The binder covers a largely helical, hydrophobic surface of a DUF4351 domain-containing protein from Cyanophyceae, where aromatic and aliphatic side chains are bordered by charged ones. The structures and binding outcomes described here are all computational predictions, not measurements.

Target sequence: MNWRDFLKRDNPVASALMAKMQIAKEDRPRVKVECLRMLATLQLDPARTEFISQFIDTYLRLEANEEQRFQTEIDTLELGEREAIMQTLTSWEERGWQKGEVSIVLRQLNRKFNQLSPEMETQIQSLEVDQLESLSEALLEFESLDDLNAWLQNLENS

Starting minibinder, 65 residues: MSKKDVFENLKILVKVFKIFKRYGGVIIDAELLYEMVKAVFEENGVDPSDEEIKEIVRELMKELQ

Here is the predicted structure of the unmutated complex.
């Protein structure tokens, strides 16, 4: 679920949620730490982690001065807890970056070839960032979907 | 995503709302929670009945206590 799109102000449900969940500006960094501590304790699978992490990041997007206070709050935690939170944040950033690159690559391929199969889209959605970057360069030379399919099959054999 | 998986995600989201409640006056009533639950299921391609949503809302309101 994309919470940024859901929380757009033209959605009445999103507007009501934003109005009901106001947090004082000075508390925002600490609240975010508390949410991440809870998330780290739950040891959720990647999909559930992404669902909740995206909500937290969208609703509690911190400004630069707030980020400094956030880091200070993180530094007061026990070492194991701090490490679990930082690992969660790193994984979340990497997944978000991967999803952004998938979106761009799929847009380019659909514009160039007009009809990707669902199977090809699923394969592309599962690629790592370095593979997606290689695909974004290779697709400049593709003349047909056969070239895409051959590229994808070579990747599986590697 | 299954209806069960969406419900489990919503239970965790309510834990976030409980944290917000400690730091501010969070006022989420059953009507707002109903609309949120419905919207989340729709975004995940699931269409539960009105009665299923109401049961989920009842459980989520208990978590917010």
């Amino acid at each position: 679920m994309n919470w940024r799109d859901f929380l757009k102000r033209d959605n009445p449900v999103a507007s009501a949620l934003m109005a009901k969940m106001q947090i004082a500006k000075e508390d925002r960094p600490r609240v975010k730490v508390e949410c991440l501590r809870m998330l780290a304790t739950l040891q959720l699978d990647p999909a559930r982690t992404e669902f909740i992490s995206q909500f937290i990041d969208t609703y509690l997007r911190l400004e630069a001065n707030e980020e400094q206070r956030f880091q200070t709050e993180i530094d007061t935690l026990e070492l194991g807890e701090r490490e679990a939170i930082m690992q969660t944040l790193t994984s979340w950033e990497e997944r978000g970056w991967q999803k952004g690159e998938v979106s761009i690559v799929l847009r380019q391929l659909n514009r160039k070839f007009n009809q990707l199969s669902p199977e090809m889209e699923t394969q592309i959605q599962s690629l790592e960032v370095d593979q997606l970057e290689s695909l974004s360069e290779a697709l400049l030379e593709f003349e047909s979907l056969d070239d895409l399919n051959a590229w994808l099959q070579n990747l599986e054999n590697s | 995503m299954s209806k069960k998986d969406v419900f489990e995600n919503l239970k965790i989201l309510v834990k976030v709302f409980k944290i917000f409640k400690r730091y501010g006056g969070v006022i989420i009533d059953a009507e707002l929670l109903y609309e949120m639950v419905k919207a989340v299921f729709e975004e995940n391609g699931v269409d539960p009945s009105d009665e299923e949503i109401k049961e989920i809302v009842r459980e989520l309101m208990k978590e917010l206590q």

The binder's first helix runs from target Arg48 across Phe51 and Phe55 toward Glu34, while its second faces target Phe6, Val13 and Leu17. Every substitution is in the binder, and each variant is compared with the parent sequence, the best design up to that point.

## Variant 1: Asn9Tyr

Asn9Tyr leaves predicted affinity about the same. Asn9, in the first helix, hydrogen-bonds to target Arg48 and rests against Phe51. Tyrosine gives up the bond but touches both residues and target Met1, so added packing may offset the loss. The parent keeps Asn9.

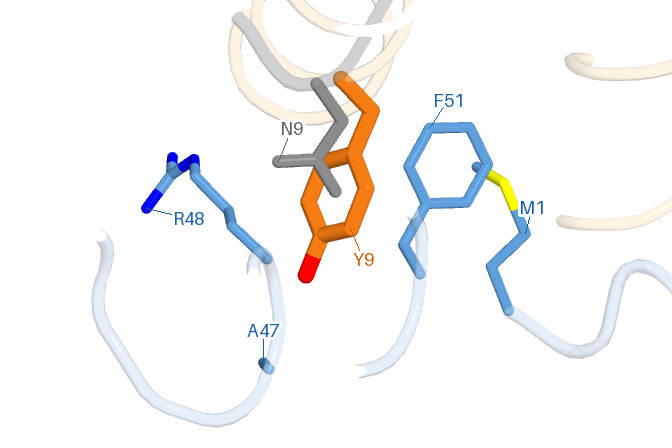
Asn9Tyr near target Met1, Arg48 and Phe51, with the old side chain gray, the new one orange and target residues blue. Dashes in these pictures mark polar contacts in a single prediction; the description keeps to bonds found in a majority of the models.

## Variant 2: Val16Ile

With Val16Ile, the ranking is essentially unchanged. Valine, midway along the first helix, meets target Phe55 and Ile56, whereas isoleucine retains only Phe55. The extra carbon brings no evident benefit, and valine stays.

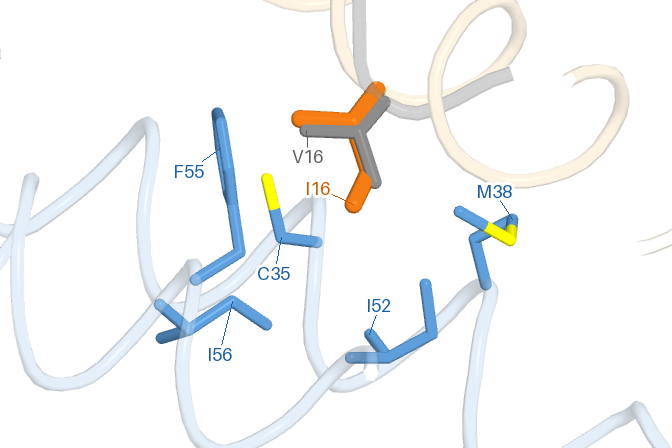
Val16Ile with target Ile52, Phe55 and Ile56.

## Variant 3: Asn9Asp and Ile27Trp

Asn9Asp with Ile27Trp ranks level with the parent. Aspartate forms salt bridges to target Arg4 and Arg48, but binder Arg22 loses its bridge to target Glu34, perhaps cancelling the gain. Loop position 27 only grazes target Lys20 with either side chain. Neither substitution is kept.

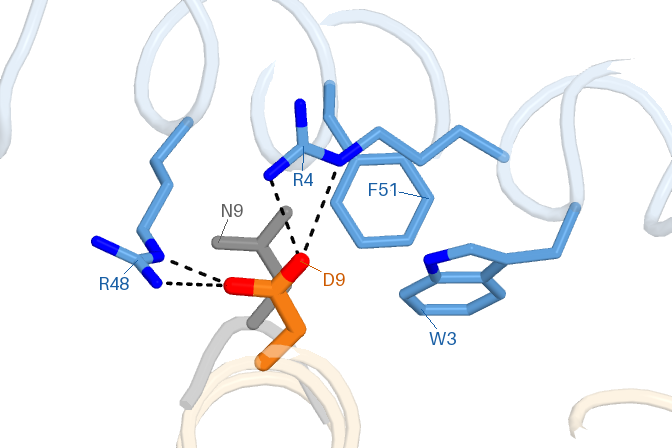
Asn9Asp with target Trp3, Arg4, Arg48 and Phe51.

## Variant 4: Lys15Thr

Predicted affinity falls with Lys15Thr. Both side chains touch target Met38 from the first helix, so the contacts do not explain the decline. Threonine's shorter reach or lower helix propensity may matter. Lysine is retained.

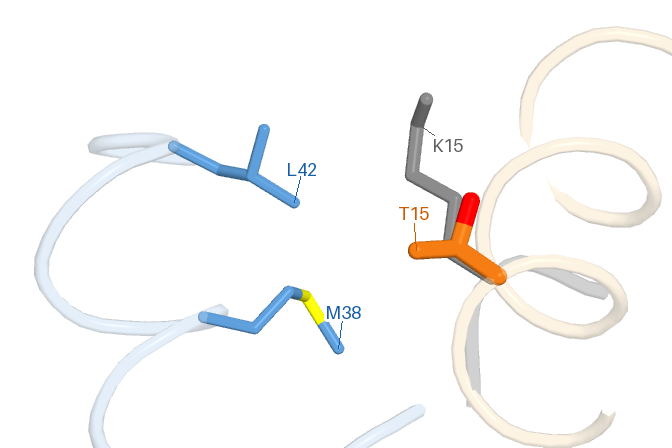
Lys15Thr beside target Met38 and Leu42.

## Variant 5: Asn9Leu and Ile12Arg

Asn9Leu with Ile12Arg is a far poorer predicted binder and is discarded. Leu9 packs against target Phe51 and Ile52 but cannot hydrogen-bond to Arg48. Arg12, like the isoleucine it replaces, lies against target Leu44 and Ile52. A charge in this nonpolar site is a plausible cause, though it is not tested alone.

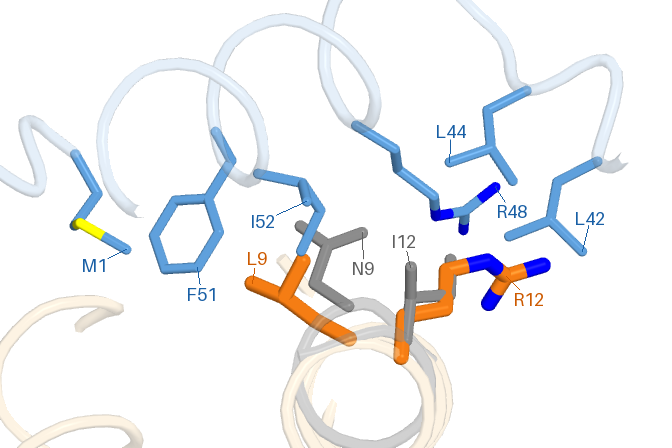
Asn9Leu and Ile12Arg among target Leu44, Arg48, Phe51 and Ile52.

## Variant 6: Leu13Met and Glu35Ile

Leu13Met with Glu35Ile ranks worse, leaving the parent in place. Methionine keeps leucine's contacts with target Trp3 and Phe55 and adds Phe51. In the second helix, isoleucine touches target Val13 just as glutamate does. These contacts offer no clear reason for the decline.

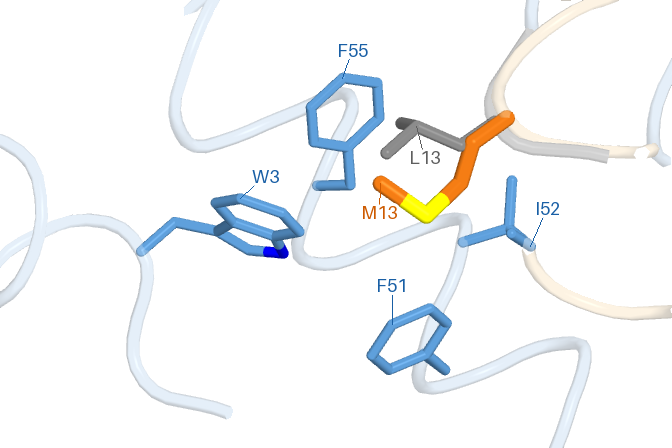
Leu13Met with target Trp3, Phe51 and Phe55.

## Variant 7: Phe17Thr and Ile19Met

Predicted affinity falls sharply when Phe17Thr is combined with Ile19Met, and the pair is dropped. In the parent's first helix, Phe17 covers target Met21 and Phe55, and Ile19 meets target Glu34, Cys35 and Met38. The variant cannot be placed reliably on the target, so its contacts are unknown. Losing the aromatic ring may be responsible, but either substitution could contribute.

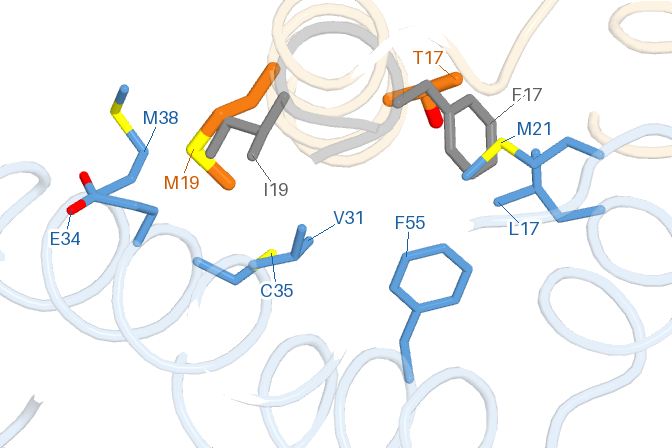
Phe17Thr and Ile19Met near target Met21, Glu34, Cys35, Met38 and Phe55.

## Variant 8: Met36Phe

Met36Phe is predicted to bind more tightly. Methionine, in the second helix, reaches only target Leu17, while phenylalanine also engages Trp3, Phe6 and Val13. The rigid ring probably fills this partly aromatic patch more completely. Binder Asn44 also gains contact with target Met1. This variant becomes the parent sequence.

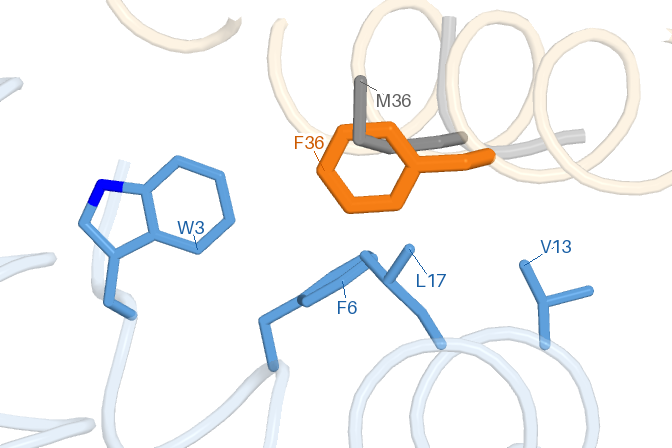
Met36Phe with target Trp3, Phe6, Val13 and Leu17.

## Variant 9: Ile12Val and Asn44Gln

Ile12Val with Asn44Gln makes little difference to predicted affinity. Valine preserves the packing against target Leu44 and Ile52, and glutamine, late in the second helix, still touches target Met1. These conservative substitutions appear tolerated but are not adopted.

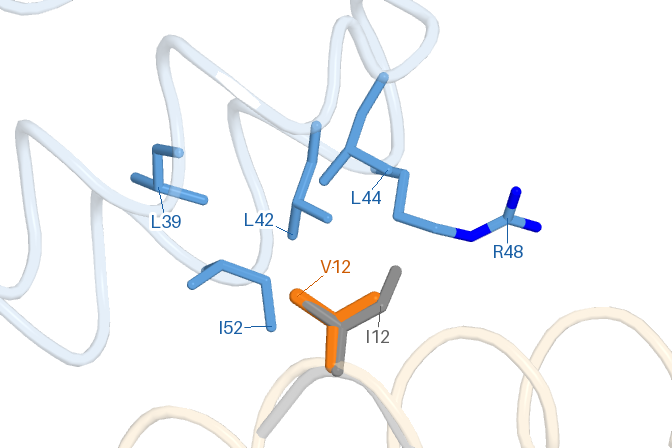
Ile12Val with target Leu44, Arg48 and Ile52.

## Variant 10: Ile12Leu and Val40Arg

The combination of Ile12Leu and Val40Arg is predicted to bind more weakly. Leu12 keeps target Leu44 but trades Ile52 for Arg48, to which binder Asn9 no longer hydrogen-bonds. Val40 in the second helix packs against target Met1 and Phe6, whereas arginine only skims the nearby aromatic rings. Either disturbance could be costly, and both substitutions are discarded.

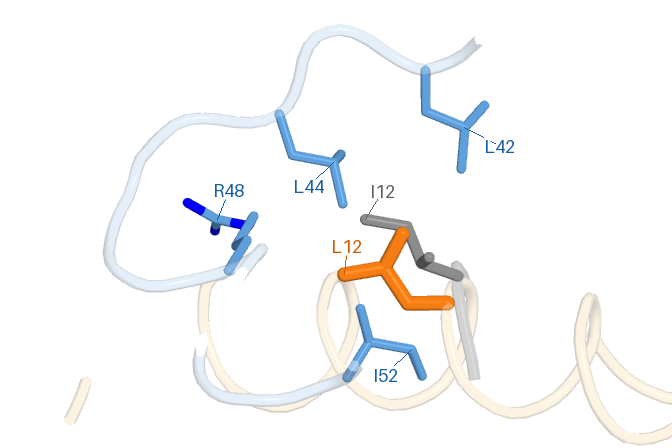
Ile12Leu with target Leu44, Arg48 and Ile52.

## Variant 11: Leu13Trp and Glu43Asp

Leu13Trp with Glu43Asp ranks far worse and is set aside. Tryptophan retains target Trp3 and Phe55 but exchanges Ile52 for Phe51, and the shorter Asp43 loses target Phe6. Binder Asp5 also loses its salt bridge to target Arg48, and binder Val16 its contact with target Phe55. The bulky indole may be displacing the first helix.

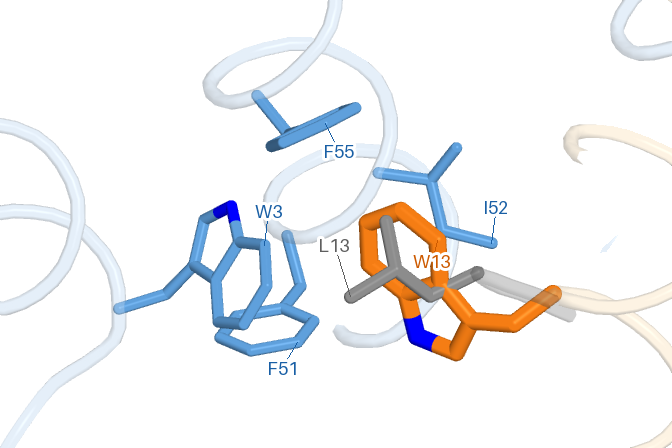
Leu13Trp among target Trp3, Phe51, Ile52 and Phe55.

## Variant 12: Gly24Leu and Asn44Leu

Gly24Leu with Asn44Leu is a poorer predicted binder, so the parent stands. Gly24, ending the first helix, hardly reaches the target. Leucine meets target Met21 and Val31, but binder Phe17 loses target Met21 and binder Phe20 loses target Ile23 and Tyr59, suggesting crowding. Position 44 touches target Met1 before and after.

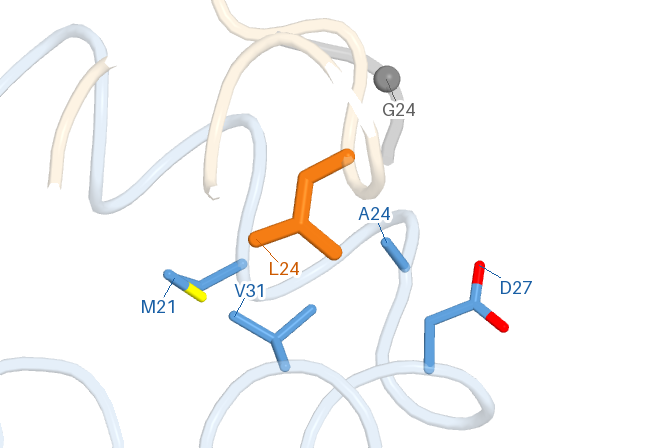
Gly24Leu near target Met21, Asp27 and Val31.

## Variant 13: Asn9Trp

On its own, Asn9Trp lowers predicted affinity. Tryptophan lies against target Arg48 and Phe51, but Arg48 loses both its hydrogen bond from position 9 and its salt bridge with binder Asp5. Tyrosine gives up only the former, so the additional loss may explain the difference. Asn9 remains.

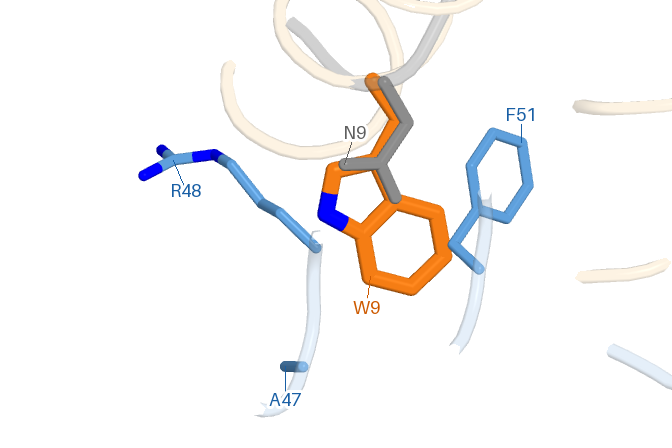
Asn9Trp beside target Arg48 and Phe51.

## Variant 14: Met1Pro and Gly24Thr

Predicted affinity rises with Met1Pro and Gly24Thr together. Threonine packs against target Met21 and Ile23, which glycine does not reach. Binder Phe17 gains target Met18, and binder Leu13 and Val16 gain target Phe51 and Ile52, respectively. The binder's first residue makes no stable contact in either form, so Thr24 is the likelier contributor, although it is not isolated. Both substitutions enter the parent sequence.

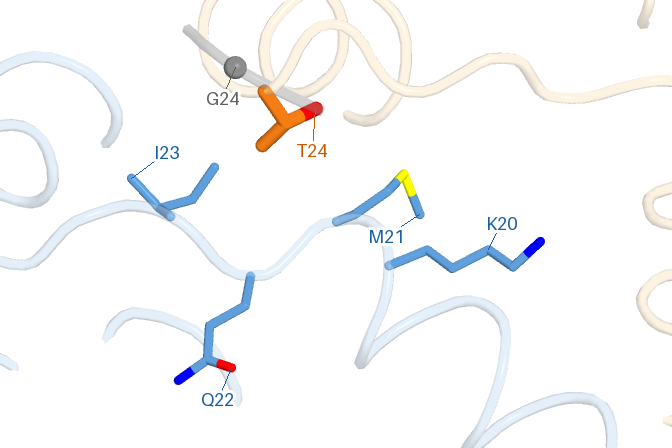
Gly24Thr with target Lys20, Met21, Gln22 and Ile23.

## Variant 15: Phe20Met and Thr24Ala

Phe20Met with Thr24Ala ranks below the new parent. Phe20, in the first helix, spans target Met21, Ile23, Val31, Phe55, Tyr59 and Leu60; methionine keeps only Met21, Ile23 and Tyr59. Alanine at position 24 loses target Ile23. Both substitutions probably leave this hydrophobic region underfilled, and neither is retained.

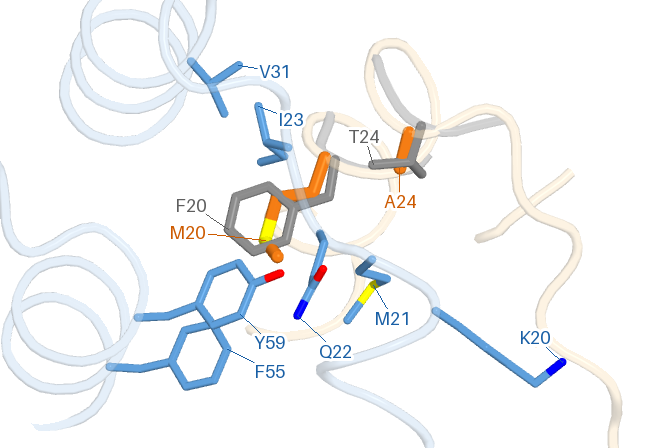
Phe20Met and Thr24Ala among target Met21, Ile23, Val31, Phe55 and Tyr59.

## Variant 16: Asn9Thr

Asn9Thr is predicted to bind more weakly and is not kept. In this parent, Asn9 touches only target Phe51, and threonine adds Trp3 and a hydrogen bond to Arg48. However, binder Leu13 loses target Trp3, and binder Val16 loses target Ile52 and Ile56. Disturbed packing along the helix may outweigh the local gain.

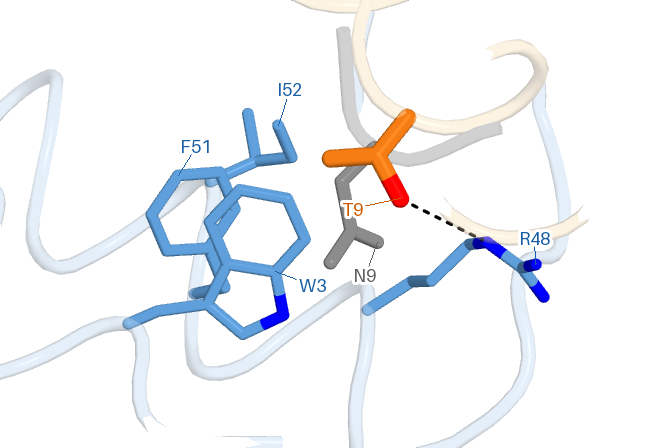
Asn9Thr with target Trp3, Arg48, Phe51 and Ile52.

## Variant 17: Ala39Ser and Val40Met

Predicted affinity holds steady with Ala39Ser and Val40Met. In the second helix, serine replaces alanine's packing against target Phe6 and Asn11 with a hydrogen bond to Asn11 and contact with Val13. Methionine keeps target Phe6 but loses Met1. Gains and losses seem to balance, and the parent is unchanged.

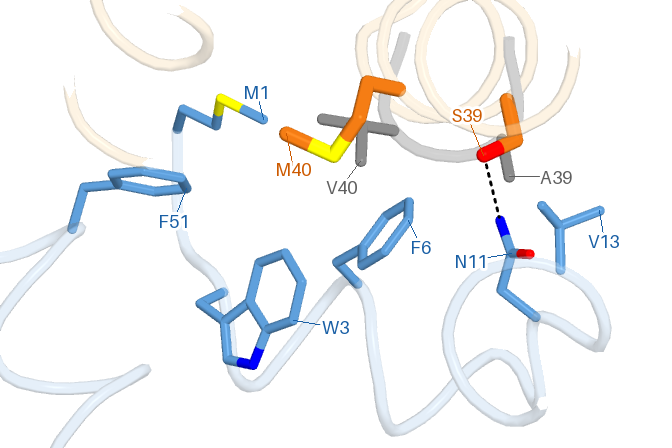
Ala39Ser and Val40Met near target Met1, Phe6, Asn11 and Val13.

## Variant 18: Leu13Phe and Val26His

Leu13Phe with Val26His is a poorer predicted binder and is not adopted. Phenylalanine adds target Ile52 to leucine's contacts, but binder Val16 loses that same residue. In the loop, histidine keeps target Lys20 but gives up valine's contact with Met21. Crowding at position 13 or reduced loop packing could be responsible.

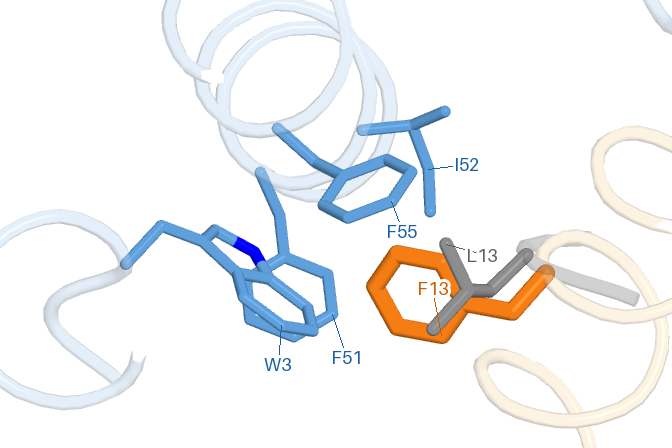
Leu13Phe with target Trp3, Phe51, Ile52 and Phe55.

## The resulting design

The best design carries Met1Pro, Gly24Thr and Met36Phe. It ranks far better than the starting sequence, and its interface is predicted with confidence.

Final sequence: PSKKDVFENLKILVKVFKIFKRYTGVIIDAELLYEFVKAVFEENGVDPSDEEIKEIVRELMKELQ

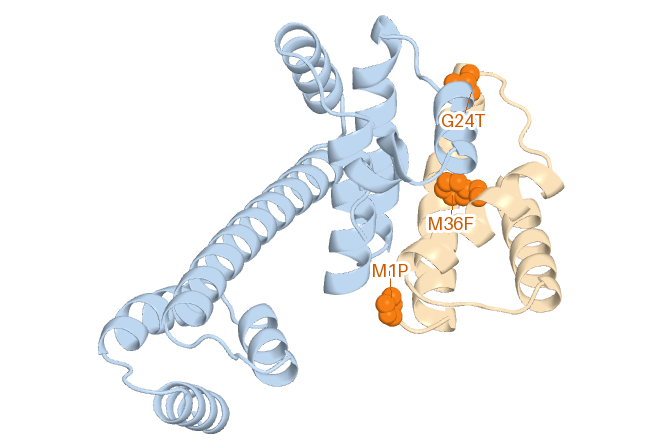
The final complex, with the target pale blue, the binder pale orange and side chains that differ from the start shown as orange spheres.

## What the target favors

The predictions favor a closely fitted hydrophobic face on the binder's first helix. It has a branched aliphatic residue at position 12 against target Leu44 and Ile52, with Leu13, Val16 and Ile19 alongside, and phenylalanines at 17 and 20 over target Met21 and Phe55. A modest side chain such as threonine at 24 appears to extend this face toward target Ile23. On the second helix, the clearest preference is phenylalanine at 36, against target Trp3, Phe6 and Leu17.

At the margins, the favored design pairs binder Asp5 with target Arg48 and binder Arg22 and Tyr23 with target Glu34, and it keeps Lys15 and Asn9. Tryptophan or threonine at 9 and threonine at 15 each lower predicted affinity. Paired substitutions suggest, less certainly, avoiding arginine at 12 or 40, replacements for Leu13, leucine at 24 and loss of the rings at 17 or 20. New contacts appear most useful when neighboring residues keep their own.